# Shaping a minibinder against a DUF507 protein

A leucine sits in a loop of our target, a bacterial DUF507 domain-containing protein, offering a binder both a nonpolar side chain and a backbone for hydrogen bonding. Nearby helices complete the site.

The target sequence: MRLTDARISHLSHRLRNDLQKGGLADFPDEPAAHREAKAVLESYAGAEEAVDAFARDRISRLSRKVPEGGREWDILYRKYFEEEMTRRKL

The starting minibinder, 89 residues long: MSERERERARQRFRFRVGDLTITIGFDDFANIFNALQPILLDDSISARETMRRIKRAVYENLKRKFERDGGENAEAILASIDEQLRKLQ

That leucine is the target's Leu24. The binder's first strand pairs with its loop, the third helix covers its side chain, and the second helix lies against the target's helices. Each step makes substitutions in the parent, the best design so far. All structures and binding outcomes here are computed predictions, with no measurement behind them.

## 1. E7Y and N34M

What happens with tyrosine in the binder's first helix and methionine in its second? The variant ranks level with the parent. Tyr7 removes a negative charge near the target's Glu36 but only grazes that residue, while Met34 rests on the target's Tyr44 as asparagine does. Neither is kept.

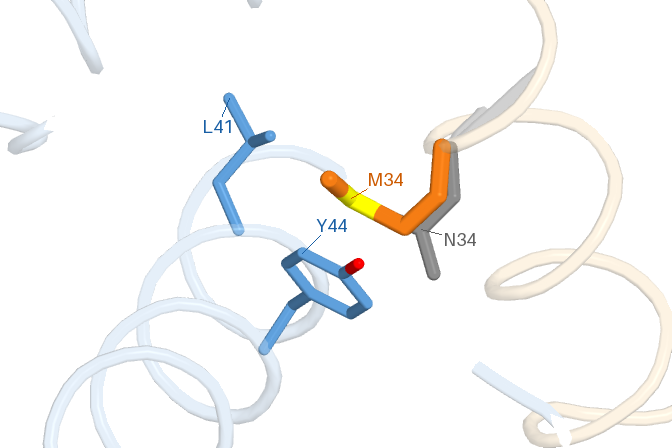
N34M beside target Leu41 and Tyr44, with the old side chain gray, the new one orange and target residues blue. These views use one predicted model apiece and draw its polar contacts as dashes; some don't hold up in repeat predictions, and the text doesn't count them.

## 2. T50Y and K55L

How does the third helix take T50Y with K55L? The pair ranks far lower and is dropped. In the parent, Thr50 brushes target Arg14, and Lys55 lies against target Gly22 and Leu24. The variant cannot be placed reliably, so crowding by tyrosine is only a guess, and neither substitution can be blamed alone.

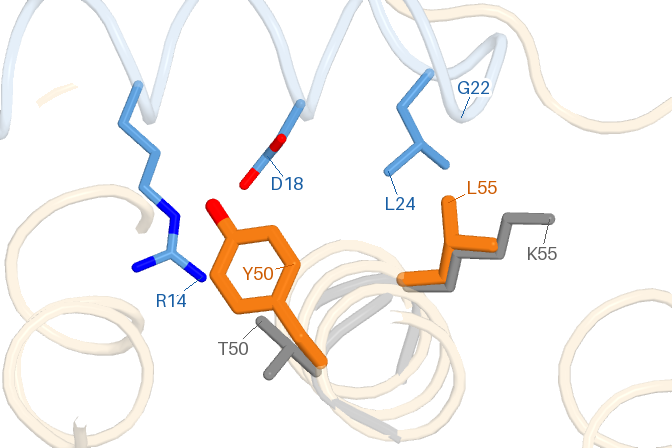
T50Y and K55L laid onto the parent's pose, with target Arg14, Asp18, Gly22 and Leu24.

## 3. N34T

Does threonine at position 34 of the second helix matter? The rank hardly moves, and the parent stays. Thr34 gives up asparagine's contact with target Tyr44, suggesting that this contact contributes little here.

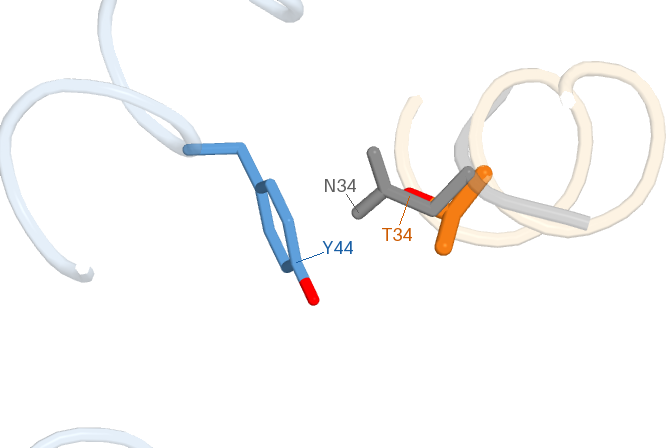
N34T beside target Tyr44.

## 4. F33Y

What does a hydroxyl on the second helix's Phe33 do? F33Y ties with the parent and is not kept. Both rings contact target Leu15, Ala37 and Val40, and tyrosine trades target Leu41 for Leu19. This nonpolar patch seems to tolerate the hydroxyl without rewarding it.

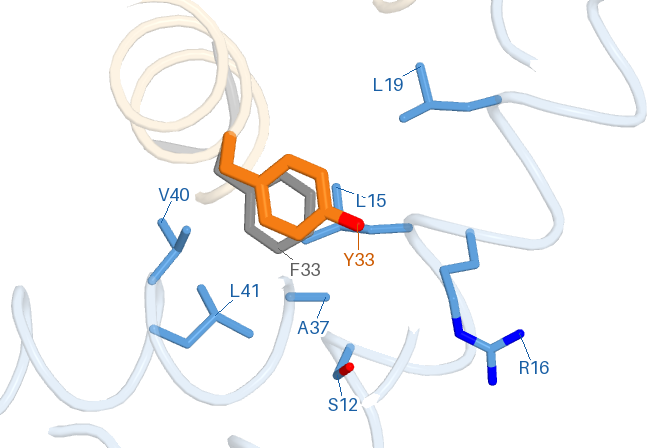
F33Y among target Leu15, Leu19, Ala37, Val40 and Leu41.

## 5. F26A and L40I

What if the second helix loses a ring at 26 and takes isoleucine at 40? The result is superior by the score and becomes the parent. Ile40 preserves leucine's contacts with target Leu11, Arg14 and Leu15, including the backbone hydrogen bond to that arginine. Ala26 loses the ring's contact with target Val40.

Elsewhere, binder Arg8 gains a salt bridge to target Glu36, binder Phe29 moves from target Val40 to Glu36, and binder Asn34 leaves target Tyr44. This resettling may explain the gain, but the credit belongs to the pair.

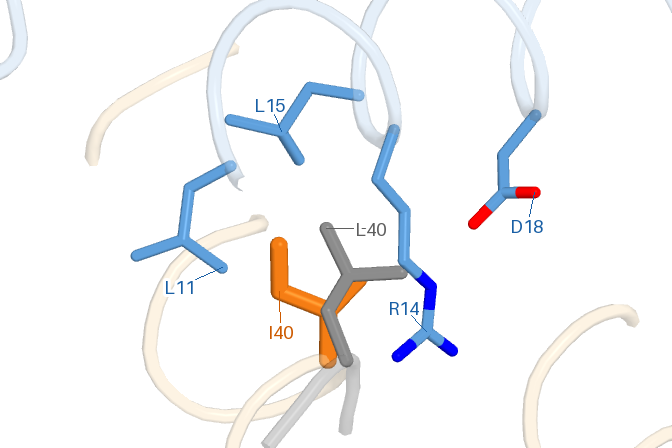
L40I with target Leu11, Arg14, Leu15 and Asp18.

## 6. Y59M

Does the third helix need a ring at 59? Y59M ranks about the same, so tyrosine stays. Tyr59 leans on target Leu24, which methionine scarcely reaches. Binder Lys55 and Val58 may cover that leucine well enough.

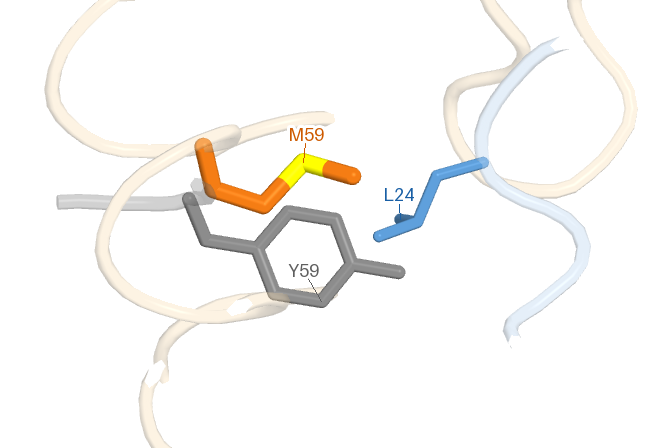
Y59M beside target Leu24.

## 7. R14E

What follows from reversing a charge on the binder's strand? R14E is level by the score and is set aside. Glutamate loses arginine's salt bridge and backbone hydrogen bond to target Asp26. Binder Leu41 gains contact with target Tyr44, while binder Arg4 approaches the like-charged target Arg35. These contacts do not readily explain a tie.

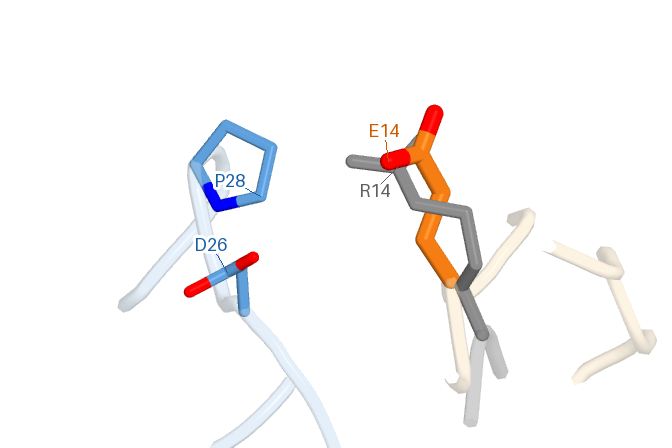
R14E near target Asp26 and Pro28.

## 8. R16H

How does histidine fare at strand position 16? R16H ranks alongside the parent, which stays. The backbone hydrogen bond to target Leu24 survives, and the salt bridge to target Asp26 becomes a hydrogen bond. New packing against target Leu24 and Ala25 may offset the lost charge pairing.

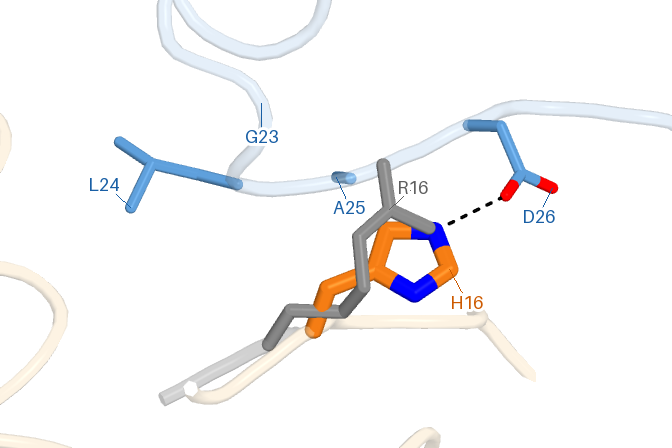
R16H with target Gly23, Leu24, Ala25 and Asp26.

## 9. R16K

And lysine at the same position? R16K leaves the rank essentially unchanged and is not adopted. Lysine reproduces arginine's backbone bond to target Leu24 and salt bridge to target Asp26, so the two appear interchangeable here.

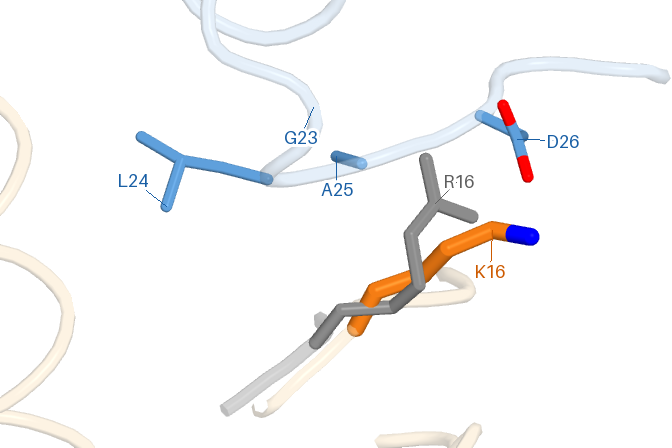
R16K with target Gly23, Leu24, Ala25 and Asp26.

## 10. R16H and N34T

What do R16H and N34T do together? They rank higher, and both enter the parent. His16 again replaces the salt bridge with a hydrogen bond to target Asp26 and nestles against target Leu24 and Ala25. Binder residue 34 only skims target Val40, before and after. Each substitution ties alone, N34T on an earlier parent, and the contacts leave their joint gain unexplained.

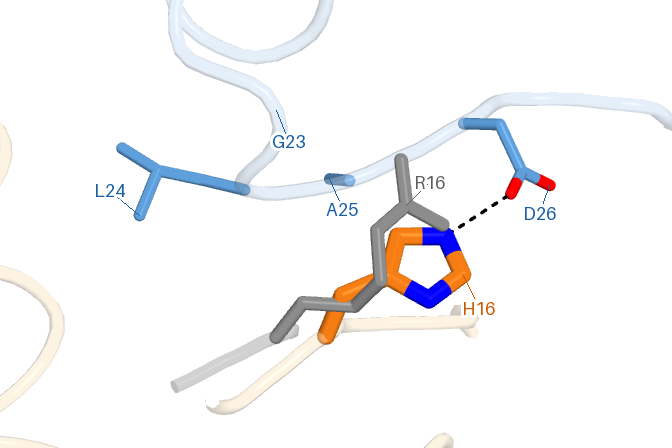
R16H beside the target loop from Gly23 to Asp26.

## 11. D28L

Does exchanging an acid for leucine in the second helix count for anything? D28L draws level and is left behind. Neither side chain holds a lasting contact with the target, so leucine presumably has nothing there to pack against.

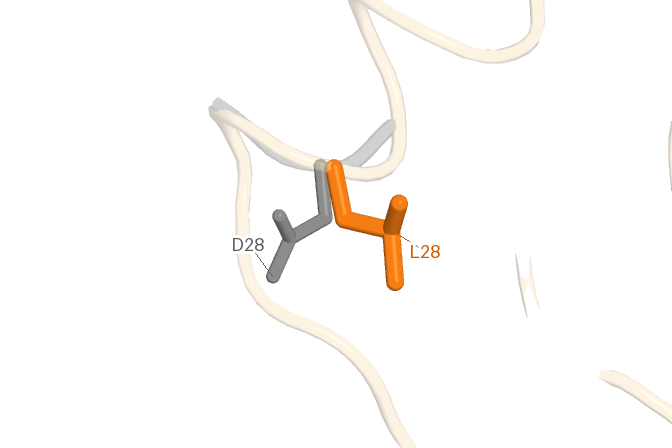
D28L, with no target residue close enough to draw.

## 12. F15Q and H16Y

What if neighboring strand residues become glutamine and tyrosine? The variant is far inferior by the score, and the parent stands. Phe15's contact with target Ala25 disappears, as do all of His16's contacts with the loop. The binder shifts, also losing its Arg14 backbone bond to target Asp26, its Glu7 salt bridge to target Arg35 and its Phe29 contact with target Glu36. The strand probably helps position the binder, though we cannot separate the two substitutions.

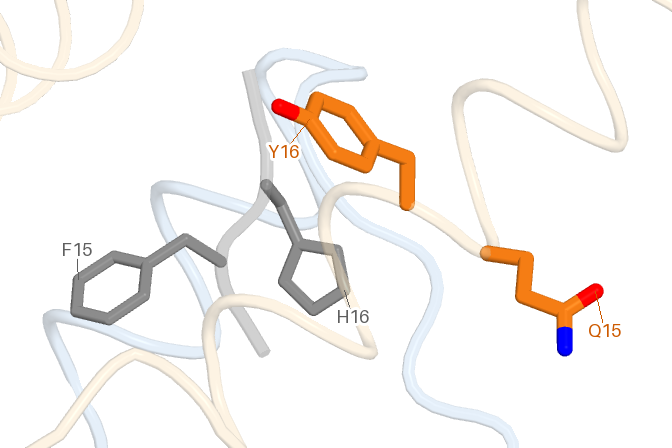
F15Q and H16Y, with the old binder laid onto the new pose and no target residue near enough to draw.

## 13. R4K and A26G

How do lysine in the first helix and glycine in the second perform? They rank lower and are discarded. Binder residue 4 has no consistent target contact in either form. Ala26 by now rests against target Glu36, which glycine hardly meets. That loss, or glycine's tendency to loosen helices, could be responsible, but R4K may contribute.

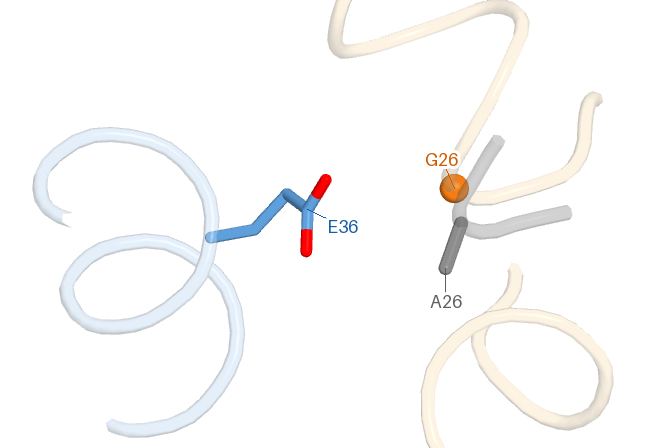
A26G beside target Glu36.

## 14. Q37V

What comes of valine replacing glutamine in the second helix? Q37V ranks higher and is carried forward. Gln37 touches target Val40, Leu41 and Tyr44, whereas Val37 keeps just the latter two. A compact nonpolar side chain likely suits this greasy surface better than an amide that needs hydrogen-bond partners.

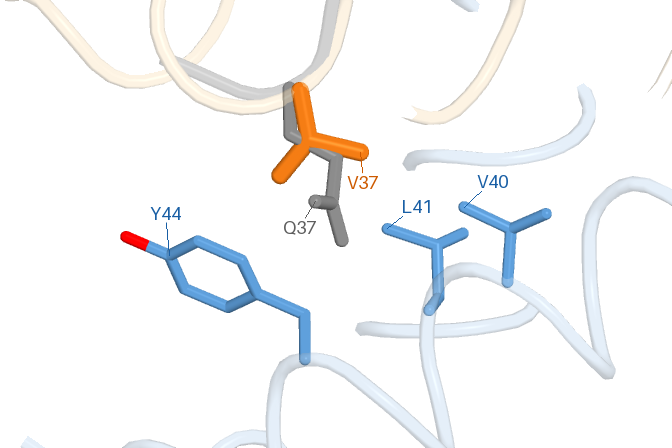
Q37V with target Val40, Leu41 and Tyr44.

## 15. I54Y and K55V

How does the third helix take I54Y with K55V? The pair ranks even with the parent and is not retained. Tyr54 keeps isoleucine's contact with target Asp18, adds a hydrogen bond to it and reaches target Leu15. Val55 holds target Leu24 but releases Gly22. Binder Ile40 also loses its backbone bond to target Arg14, and binder Leu41 leaves target Leu11, so gains and losses may cancel.

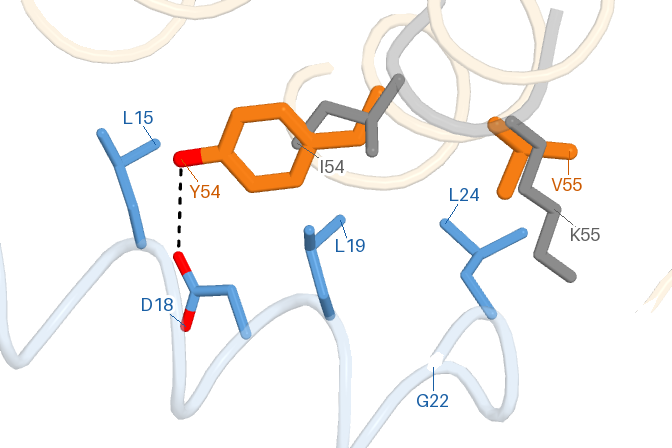
I54Y and K55V with target Leu15, Asp18, Leu19, Gly22 and Leu24.

## 16. R14K and F33L

What about lysine on the strand and leucine in the second helix? This variant is superior by the score and becomes the parent. Lys14 retains the backbone bond to target Asp26 but loses arginine's salt bridge and its contact with target Pro28. Leu33 keeps target Leu15, Ala37 and Val40, exchanging Leu19 for Glu36. Binder His16 gains packing against target Asp26, while binder Arg8 loses packing against target Glu36. Leucine may fit the patch better than either ring, but its effect is not isolated.

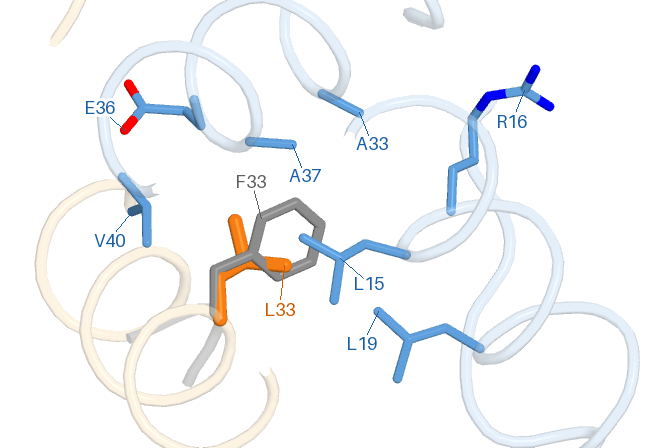
F33L among target Leu15, Leu19, Glu36, Ala37 and Val40.

## What does this target want?

The best design comes from step 16 and ranks far higher than the start. It carries R14K, R16H, F26A, F33L, N34T, Q37V and L40I.

Its sequence: MSERERERARQRFKFHVGDLTITIGADDFANILTALVPIILDDSISARETMRRIKRAVYENLKRKFERDGGENAEAILASIDEQLRKLQ

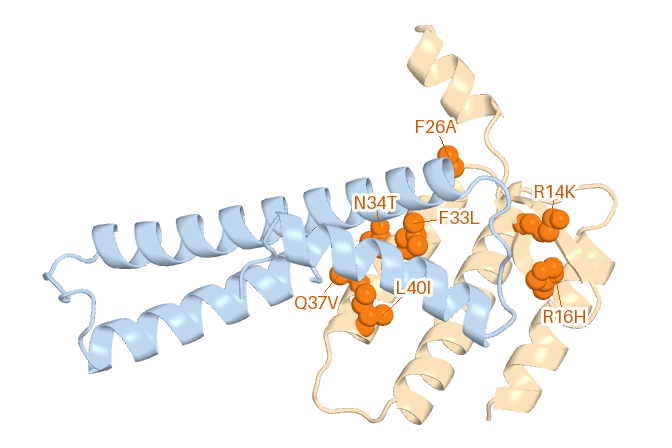
The final complex, with the target pale blue, the binder pale orange and side chains that differ from the start as orange spheres.

The predictions favor a binder strand whose backbone pairs with target Leu24 and Asp26, with a nonpolar Phe15 against target Ala25. Histidine, arginine and lysine all serve at binder position 16, and salt bridges to target Asp26 appear optional.

Along the second helix, they favor aliphatic side chains: Leu33, Leu36, Val37, Ile40 and Leu41 cover the target's largely nonpolar helical face, with only valine's benefit shown in isolation. Binder Phe13 and Phe29 meet target Phe27, and binder Arg8 pairs with target Glu36. From the third helix, Met51 and Ile54 lie against target Asp18, while Lys55, Val58 and Tyr59 surround target Leu24.

The predictions disfavor glutamine at binder position 15 with tyrosine at 16, tyrosine at 50 with leucine at 55, and, less severely, glycine at 26 with lysine at 4. Each of these warnings applies to the pair.